The starting design is a 64-residue, three-helix minibinder aimed at an acyl carrier protein phosphodiesterase from Reinekea.

Target: MNFLGHCLFSDDTPAALAGSLWPDFARRPAEGTCSASFFSHFDRHQYIDRLTDNSEILLPVREQLRPVFRKTTPVIIDMMLDHHIAIHWRNYHSLPLEQFSNAAYAKIAAFDELPAPERLQRTLSSMMQYDWFVGYRSRKGIHNALLGVARRVRFQNPIEQNAPLAIDWTYDFESTLDQYIDMLRSHI

Starting design: DDAEQELIAAMEATIKTLKDPEDKAQLEEQAKSYKAYVDSGDYGGDEGYAFAIQARLLKEFQKD

Co-folded model of the target and the binder:
Amino acid sequence: MNFLGHCLFSDDTPAALAGSLWPDFARRPAEGTCSASFFSHFDRHQYIDRLTDNSEILLPVREQLRPVFRKTTPVIIDMMLDHHIAIHWRNYHSLPLEQFSNAAYAKIAAFDELPAPERLQRTLSSMMQYDWFVGYRSRKGIHNALLGVARRVRFQNPIEQNAPLAIDWTYDFESTLDQYIDMLRSHI
Amino acid sequence: DDAEQELIAAMEATIKTLKDPEDKAQLEEQAKSYKAYVDSGDYGGDEGYAFAIQARLLKEFQKD
Repeated sequence: MNFLGHCLFSDDTPAALAGSLWPDFARRPAEGTCSASFFSHFDRHQYIDRLTDNSEILLPVREQLRPVFRKTTPVIIDMMLDHHIAIHWRNYHSLPLEQFSNAAYAKIAAFDELPAPERLQRTLSSMMQYDWFVGYRSRKGIHNALLGVARRVRFQNPIEQNAPLAIDWTYDFESTLDQYIDMLRSHI
Repeated sequence: DDAEQELIAAMEATIKTLKDPEDKAQLEEQAKSYKAYVDSGDYGGDEGYAFAIQARLLKEFQKD
């Protein structure tokens, strides 16, 4: 899962939301430096990523993507899950996506148990300025996000050329992705 | 920072163990480019999660 998915599976507090995103930007802080809620959500993020990479439910998705996306397959699946979540948001949360996203960004910004790493601060500023979570809902928005991923993969890679295919496969695998999210919800 | 340097070091260590020449060449290019990016200090507008993307790619290479 990517940023939207991790926030969806978070408790609705600054410590929980900051913890849920922290592993993408920094190492685990030393015990005793943060609240239990922060650490439980740091560890939940790692657990969710492990499940996403290894779930038998997603095996057909990995097998479809692997011949095209090769080593980038797990990153593409993360983006497909966030696109699916954003499109079908009302199945997963009672607040409109725009209200959820703005509240989530503000709570992460309000987290004060540790100084946020510069990478997180810059990313959060961009998330707030361009509303990334709402952007994941549209075909254009998720396509632009996939091009951003492609720039971060420094070897010659298939993402830019095949981004439309990943987006179409998000729709083809709709029921499979929903089944995986439902399995995740029963475990969180 | 230390987390970025540790990730670069892990990529370099993994390169030494890879058997597939294409995988080796790809991870070599990744490590070189990411090191240059980190050394530049120019993270302009930060597209979010370059650090996380490198870490997830590394895990995929390590499955071989």

All structures here are modelled, and each edit's effect on binding is computed rather than measured.

The binder's third helix makes most of the contact, laying Tyr49, Phe51, Ile53, Leu57 and Phe61 against the target while its Arg56 pairs with the target's Asp49, Asp53 and Asp78. The second helix runs beside the target's Arg152 to Phe155 segment, and acidic residues near the binder's N-terminus reach the target's Arg27 and Arg119. Each mutant is compared with the template, meaning the best design so far.

## Mutant 1: positions 4 and 60

Changing glutamate 4 to tyrosine and glutamate 60 to asparagine makes predicted binding weaker. In the first helix, Tyr4 still lies against the target's Arg119 but cannot keep the salt bridge. In the third, the shorter Asn60 retains the target's Pro74 and loses Lys71. Each edit removes a negative charge beside a basic residue, so either could be responsible.

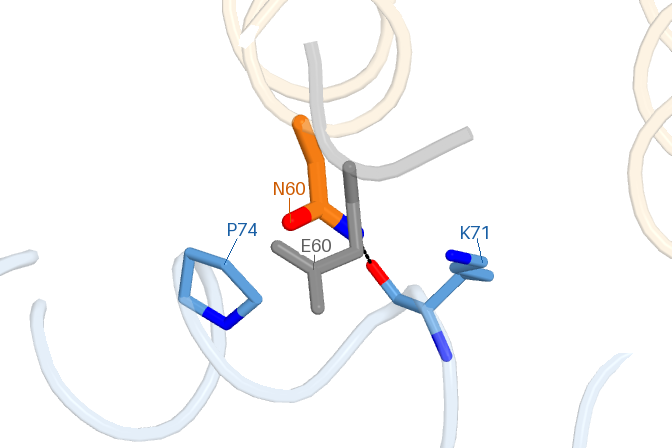
Glutamate 60 to asparagine beside the target's Lys71 and Pro74, with the old side chain gray, the new one orange and target residues blue. Only one of the repeated predictions is pictured each time, with dashes for its possible hydrogen bonds; the discussion ignores those that don't recur across predictions.

## Mutant 2: positions 22 and 51

Glutamate 22 to aspartate, together with phenylalanine 51 to glutamate, is expected to hurt badly. The shorter acid at position 22, in the second helix, no longer reaches the target's Arg70. Phe51 sits against the target's Asp24, Phe25 and Arg119, whereas Glu51 keeps only Arg119, now as a salt bridge. Putting an acid near Asp24 and giving up aromatic packing is plausibly costly, though the two edits cannot be separated.

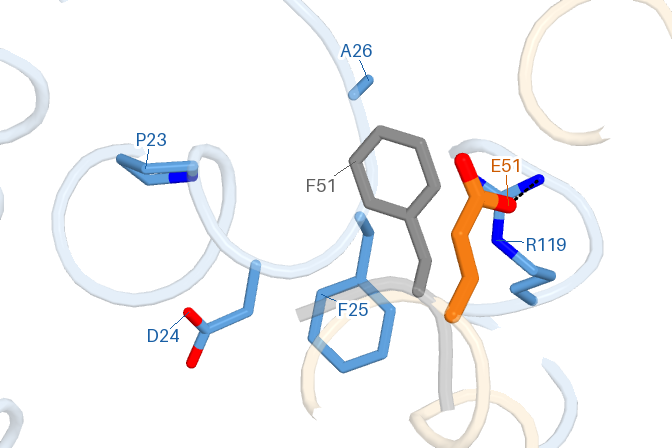
Phenylalanine 51 to glutamate, with the target's Asp24, Phe25 and Arg119.

## Mutant 3: position 61

With phenylalanine 61 to lysine, predicted binding is much weaker. Near the end of the third helix, the template's ring rests against the target's Lys71 and Phe155. The mutant cannot be placed reliably, so its contacts are unknown, but lysine offers no flat nonpolar face and would bring like charge close to Lys71.

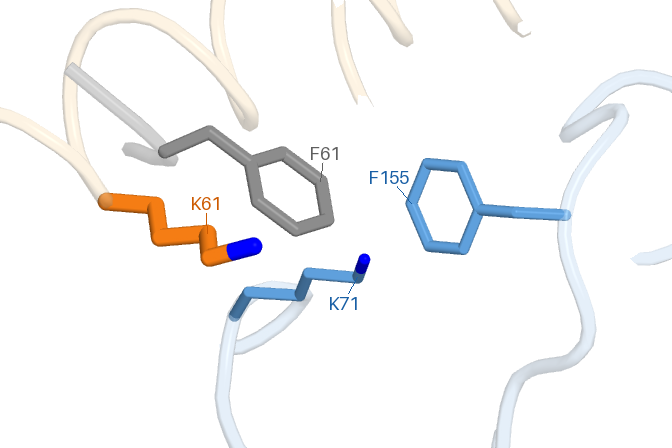
Phenylalanine 61 to lysine, next to the target's Lys71 and Phe155.

## Mutant 4: position 60

Glutamate 60 to methionine is expected to hurt a great deal. Like asparagine in mutant 1, methionine keeps the target's Pro74 and loses Lys71. Both neutral replacements suggest that an acid suits this basic neighborhood, although the contacts do not explain why this mutant fares worse than that one.

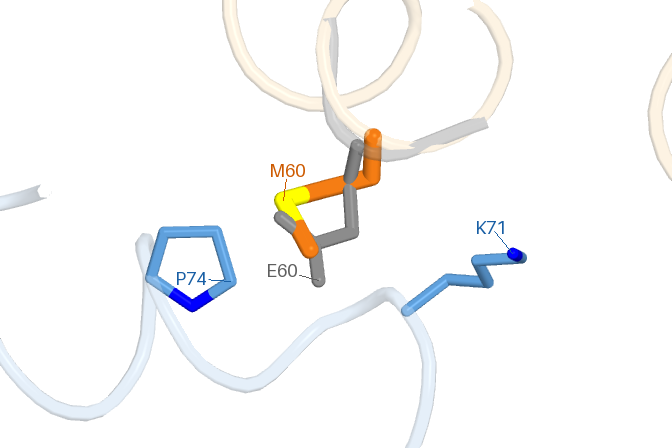
Glutamate 60 to methionine, with the target's Lys71 and Pro74.

## Mutant 5: position 61

Changing phenylalanine 61 to glutamate leaves predicted binding far weaker. Again the binder's placement is uncertain. An acid might have complemented the target's Lys71, yet both charges do poorly here. The likely common cause is the loss of the ring's packing against Lys71 and Phe155.

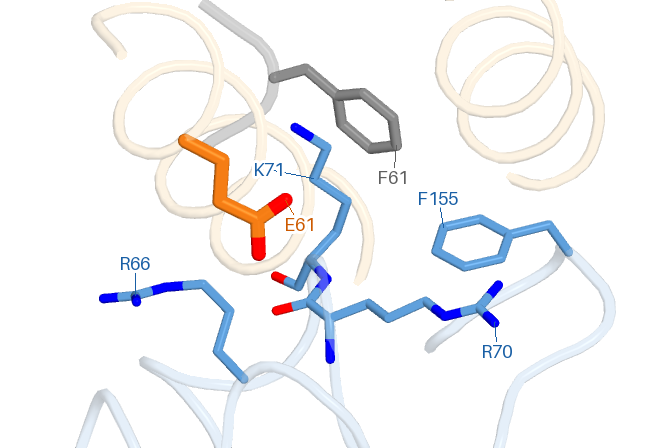
Phenylalanine 61 to glutamate, overlaid on the template's pose, near the target's Arg66, Arg70, Lys71 and Phe155.

## Mutant 6: positions 30 and 43

The pairing of glutamine 30 to tyrosine with tyrosine 43 to histidine is expected to hurt. From the second helix, Gln30 hydrogen-bonds to the backbone of the target's Arg152, Arg154 and Phe155. Tyr30 lies against the last two but makes none of these bonds. In the loop before the third helix, His43 loses the tyrosine's contact with the target's Arg122. Either loss could account for the result.

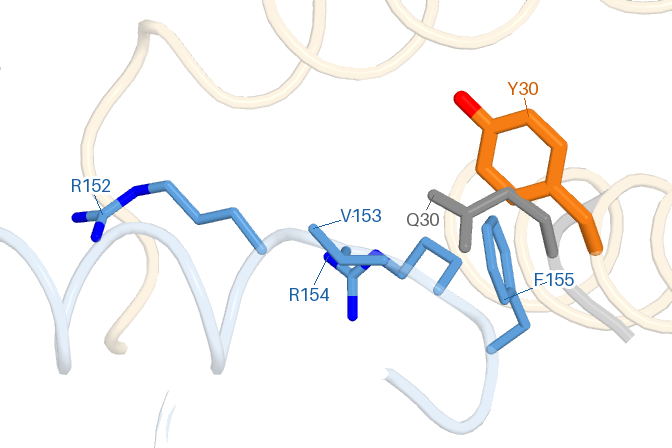
Glutamine 30 to tyrosine, along the target's Arg152 to Phe155.

## Mutant 7: position 46

Aspartate 46 to asparagine leaves predicted binding about the same. Early in the third helix, Asp46 hydrogen-bonds to the target's Thr123, while Asn46 only grazes Trp132 and Arg152. Neither that bond nor the charge seems to contribute much.

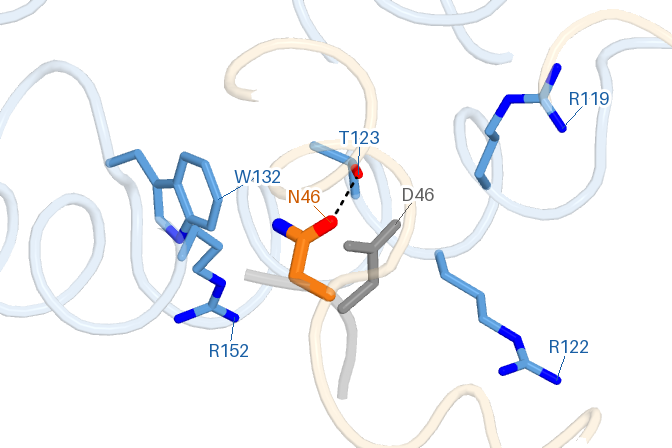
Aspartate 46 to asparagine, amid the target's Arg122, Thr123, Trp132 and Arg152.

## Mutant 8: position 33

Serine 33 to glycine makes little difference to predicted binding. The serine, in the second helix, leans on the target's Arg154, and glycine keeps only a faint contact. This small side chain appears dispensable, and the starting design remains the template.

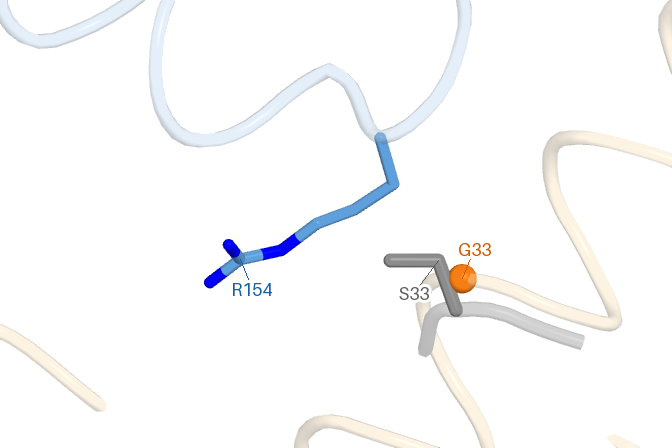
Serine 33 to glycine, beside the target's Arg154.

## Mutant 9: position 50

Predicted binding is stronger with alanine 50 to aspartate. In the third helix, Asp50 preserves the alanine's contact with the target's Arg152 and adds a salt bridge to Arg154, which the binder's Tyr34 now also touches. The new charge pair probably outweighs the salt bridges lost elsewhere, from the binder's Glu4 and Arg56. This mutant becomes the template.

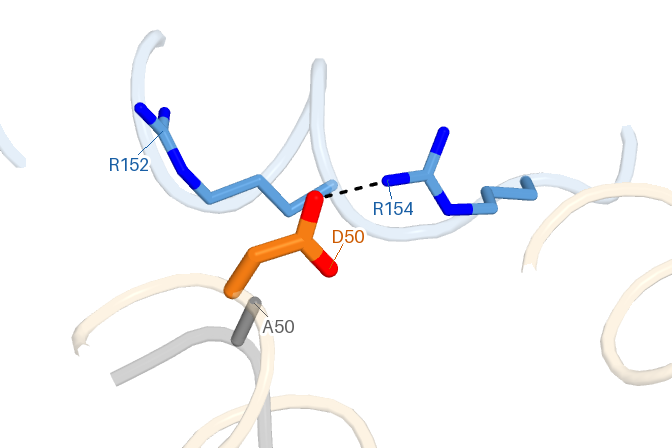
Alanine 50 to aspartate, with the target's Arg152 and Arg154.

## Mutant 10: positions 30 and 33

Glutamine 30 to glutamate, combined with serine 33 to glycine, is expected to help. Glu30 gives up the hydrogen bond to the target's Arg152 backbone, keeps those to Arg154 and Phe155, and gains a salt bridge with Arg154. The Gly33 backbone also hydrogen-bonds to that arginine. Glycine alone was neutral on the earlier template, which hints at the glutamate, but the edits may cooperate. Both are carried forward with Asp50.

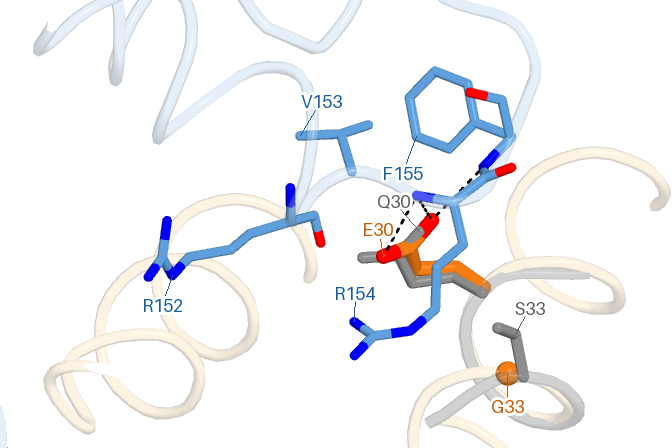
Glutamine 30 to glutamate and serine 33 to glycine, facing the target's Arg152 to Phe155.

## Mutant 11: position 26

After glutamine 26 to leucine, predicted binding is essentially unchanged. Both side chains rest on the target's Phe155 from the second helix, so a more hydrophobic partner brings no evident gain. The binder's Glu47 picks up a hydrogen bond to the target's Ser126 while Glu30 loses its salt bridge, a caution against crediting that bridge alone for the previous result.

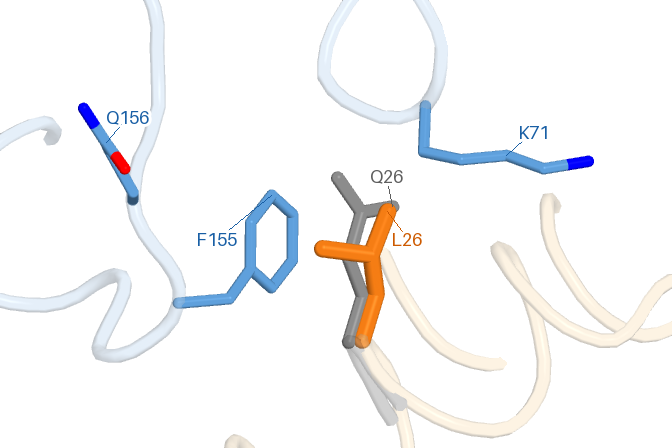
Glutamine 26 to leucine, near the target's Lys71, Phe155 and Gln156.

## Mutant 12: position 46

On the current template, aspartate 46 to asparagine is expected neither to help nor to hurt. Asp46 now has a salt bridge to the target's Arg152 and a backbone hydrogen bond to Arg122, whereas Asn46 just brushes Arg122 and Thr123. As in mutant 7, the charge seems optional, and the template keeps its aspartate.

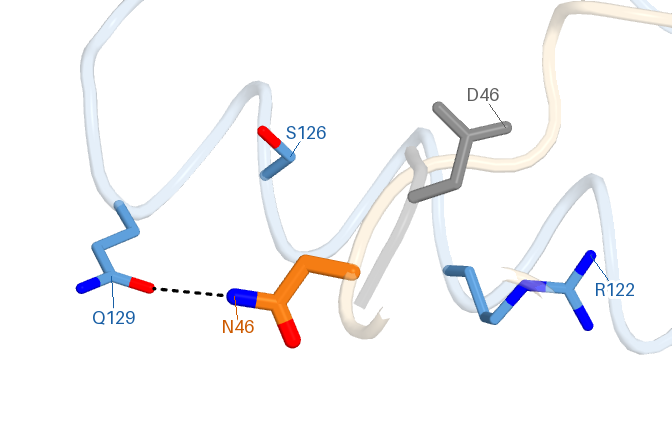
Aspartate 46 to asparagine, with the template overlaid on the mutant's pose, near the target's Arg122, Ser126 and Gln129.

## Mutant 13: positions 30 and 59

Glutamate 30 to lysine plus lysine 59 to arginine gives weaker predicted binding. Lys30 still touches the target's Arg154 and Phe155, but replaces the salt bridge with a positive charge beside the arginine. In the third helix, Lys59 has no lasting contact and Arg59 only skims the target's Asp49. The charge reversal is the likelier cause, though it is not tested alone.

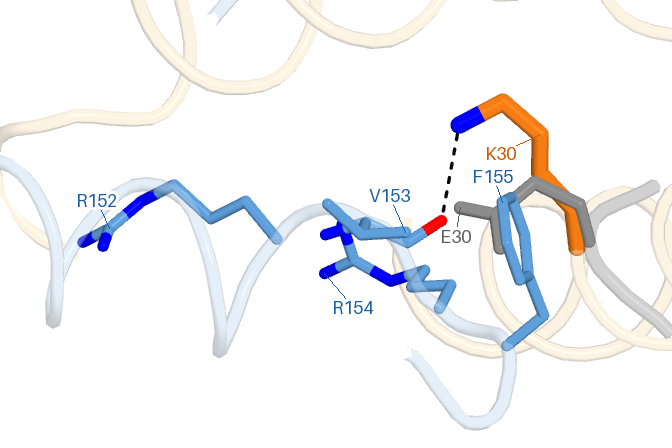
Glutamate 30 to lysine, against the target's Arg152 to Phe155.

## Mutant 14: position 54

Glutamine 54 to aspartate is expected to hurt severely. From the middle of the third helix, Gln54 hydrogen-bonds to the backbone of the target's Arg152. Asp54 forms salt bridges with Arg152 and Arg154 instead, but the binder shifts, and its Asp1 and Glu6 lose their bridges to the target's Arg119 and Arg27. The glutamine probably sets the binder's position in a way that a shorter acid, unable to donate a hydrogen bond, cannot.

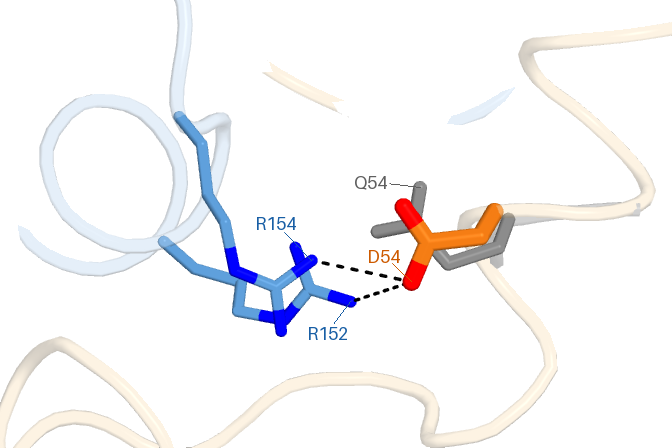
Glutamine 54 to aspartate, with the template overlaid on the mutant's pose, beside the target's Arg152 and Arg154.

## Mutant 15: position 49

Tyrosine 49 to valine makes predicted binding stronger. The tyrosine, in the third helix, touches the target's Phe3, Trp132, Val149 and Arg152, and its backbone hydrogen-bonds to Thr123. Valine touches only Trp132, while the binder's Asp46 settles against Arg152. The contacts do not readily explain the gain, though the bulky ring may have crowded the site. The edit is kept.

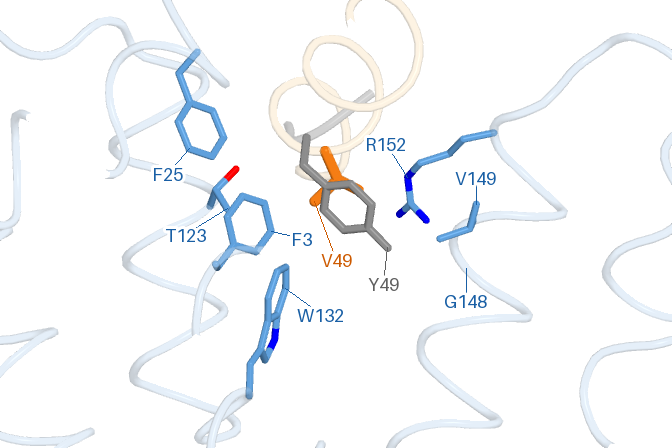
Tyrosine 49 to valine, among the target's Phe3, Thr123, Trp132, Val149 and Arg152.

## The final design

Mutant 15 is the best overall, with a confidently modelled interface and much stronger predicted binding than the starting design. It carries glutamine 30 to glutamate, serine 33 to glycine, tyrosine 49 to valine and alanine 50 to aspartate.

Final design: DDAEQELIAAMEATIKTLKDPEDKAQLEEEAKGYKAYVDSGDYGGDEGVDFAIQARLLKEFQKD

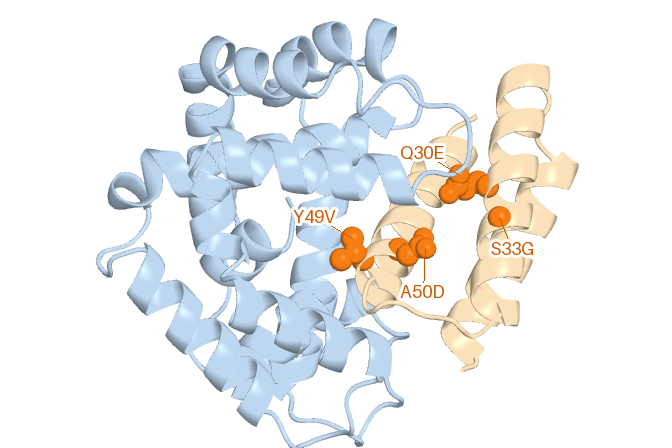
The final complex, with the target pale blue, the binder pale orange and side chains that differ from the start as orange spheres.

## What this target wants

The predictions favor a third helix that combines nonpolar packing with well-placed polar groups. They support an aromatic ring at binder position 61 against the target's Lys71 and Phe155, a glutamate at 60 near Lys71, and a glutamine at 54 bonding to the Arg152 backbone. The binder's Phe51 and Glu22 are worth keeping, though they were changed only together. Its Ile53, Arg56 and Leu57 stay in the interface but were never varied.

Around the target's Arg154, the predictions favor aspartate at binder position 50 and, paired with Gly33, glutamate at 30. Compact valine is preferred to tyrosine at 49, while positions 26, 33 and 46 tolerate the replacements tried. They disfavor either charge at 61, neutral replacements at 60, and probably tyrosine or lysine at 30. Acids are not welcome everywhere on this basic surface: where one displaces a packed ring or a backbone-binding glutamine, predicted binding is much weaker even when new salt bridges form.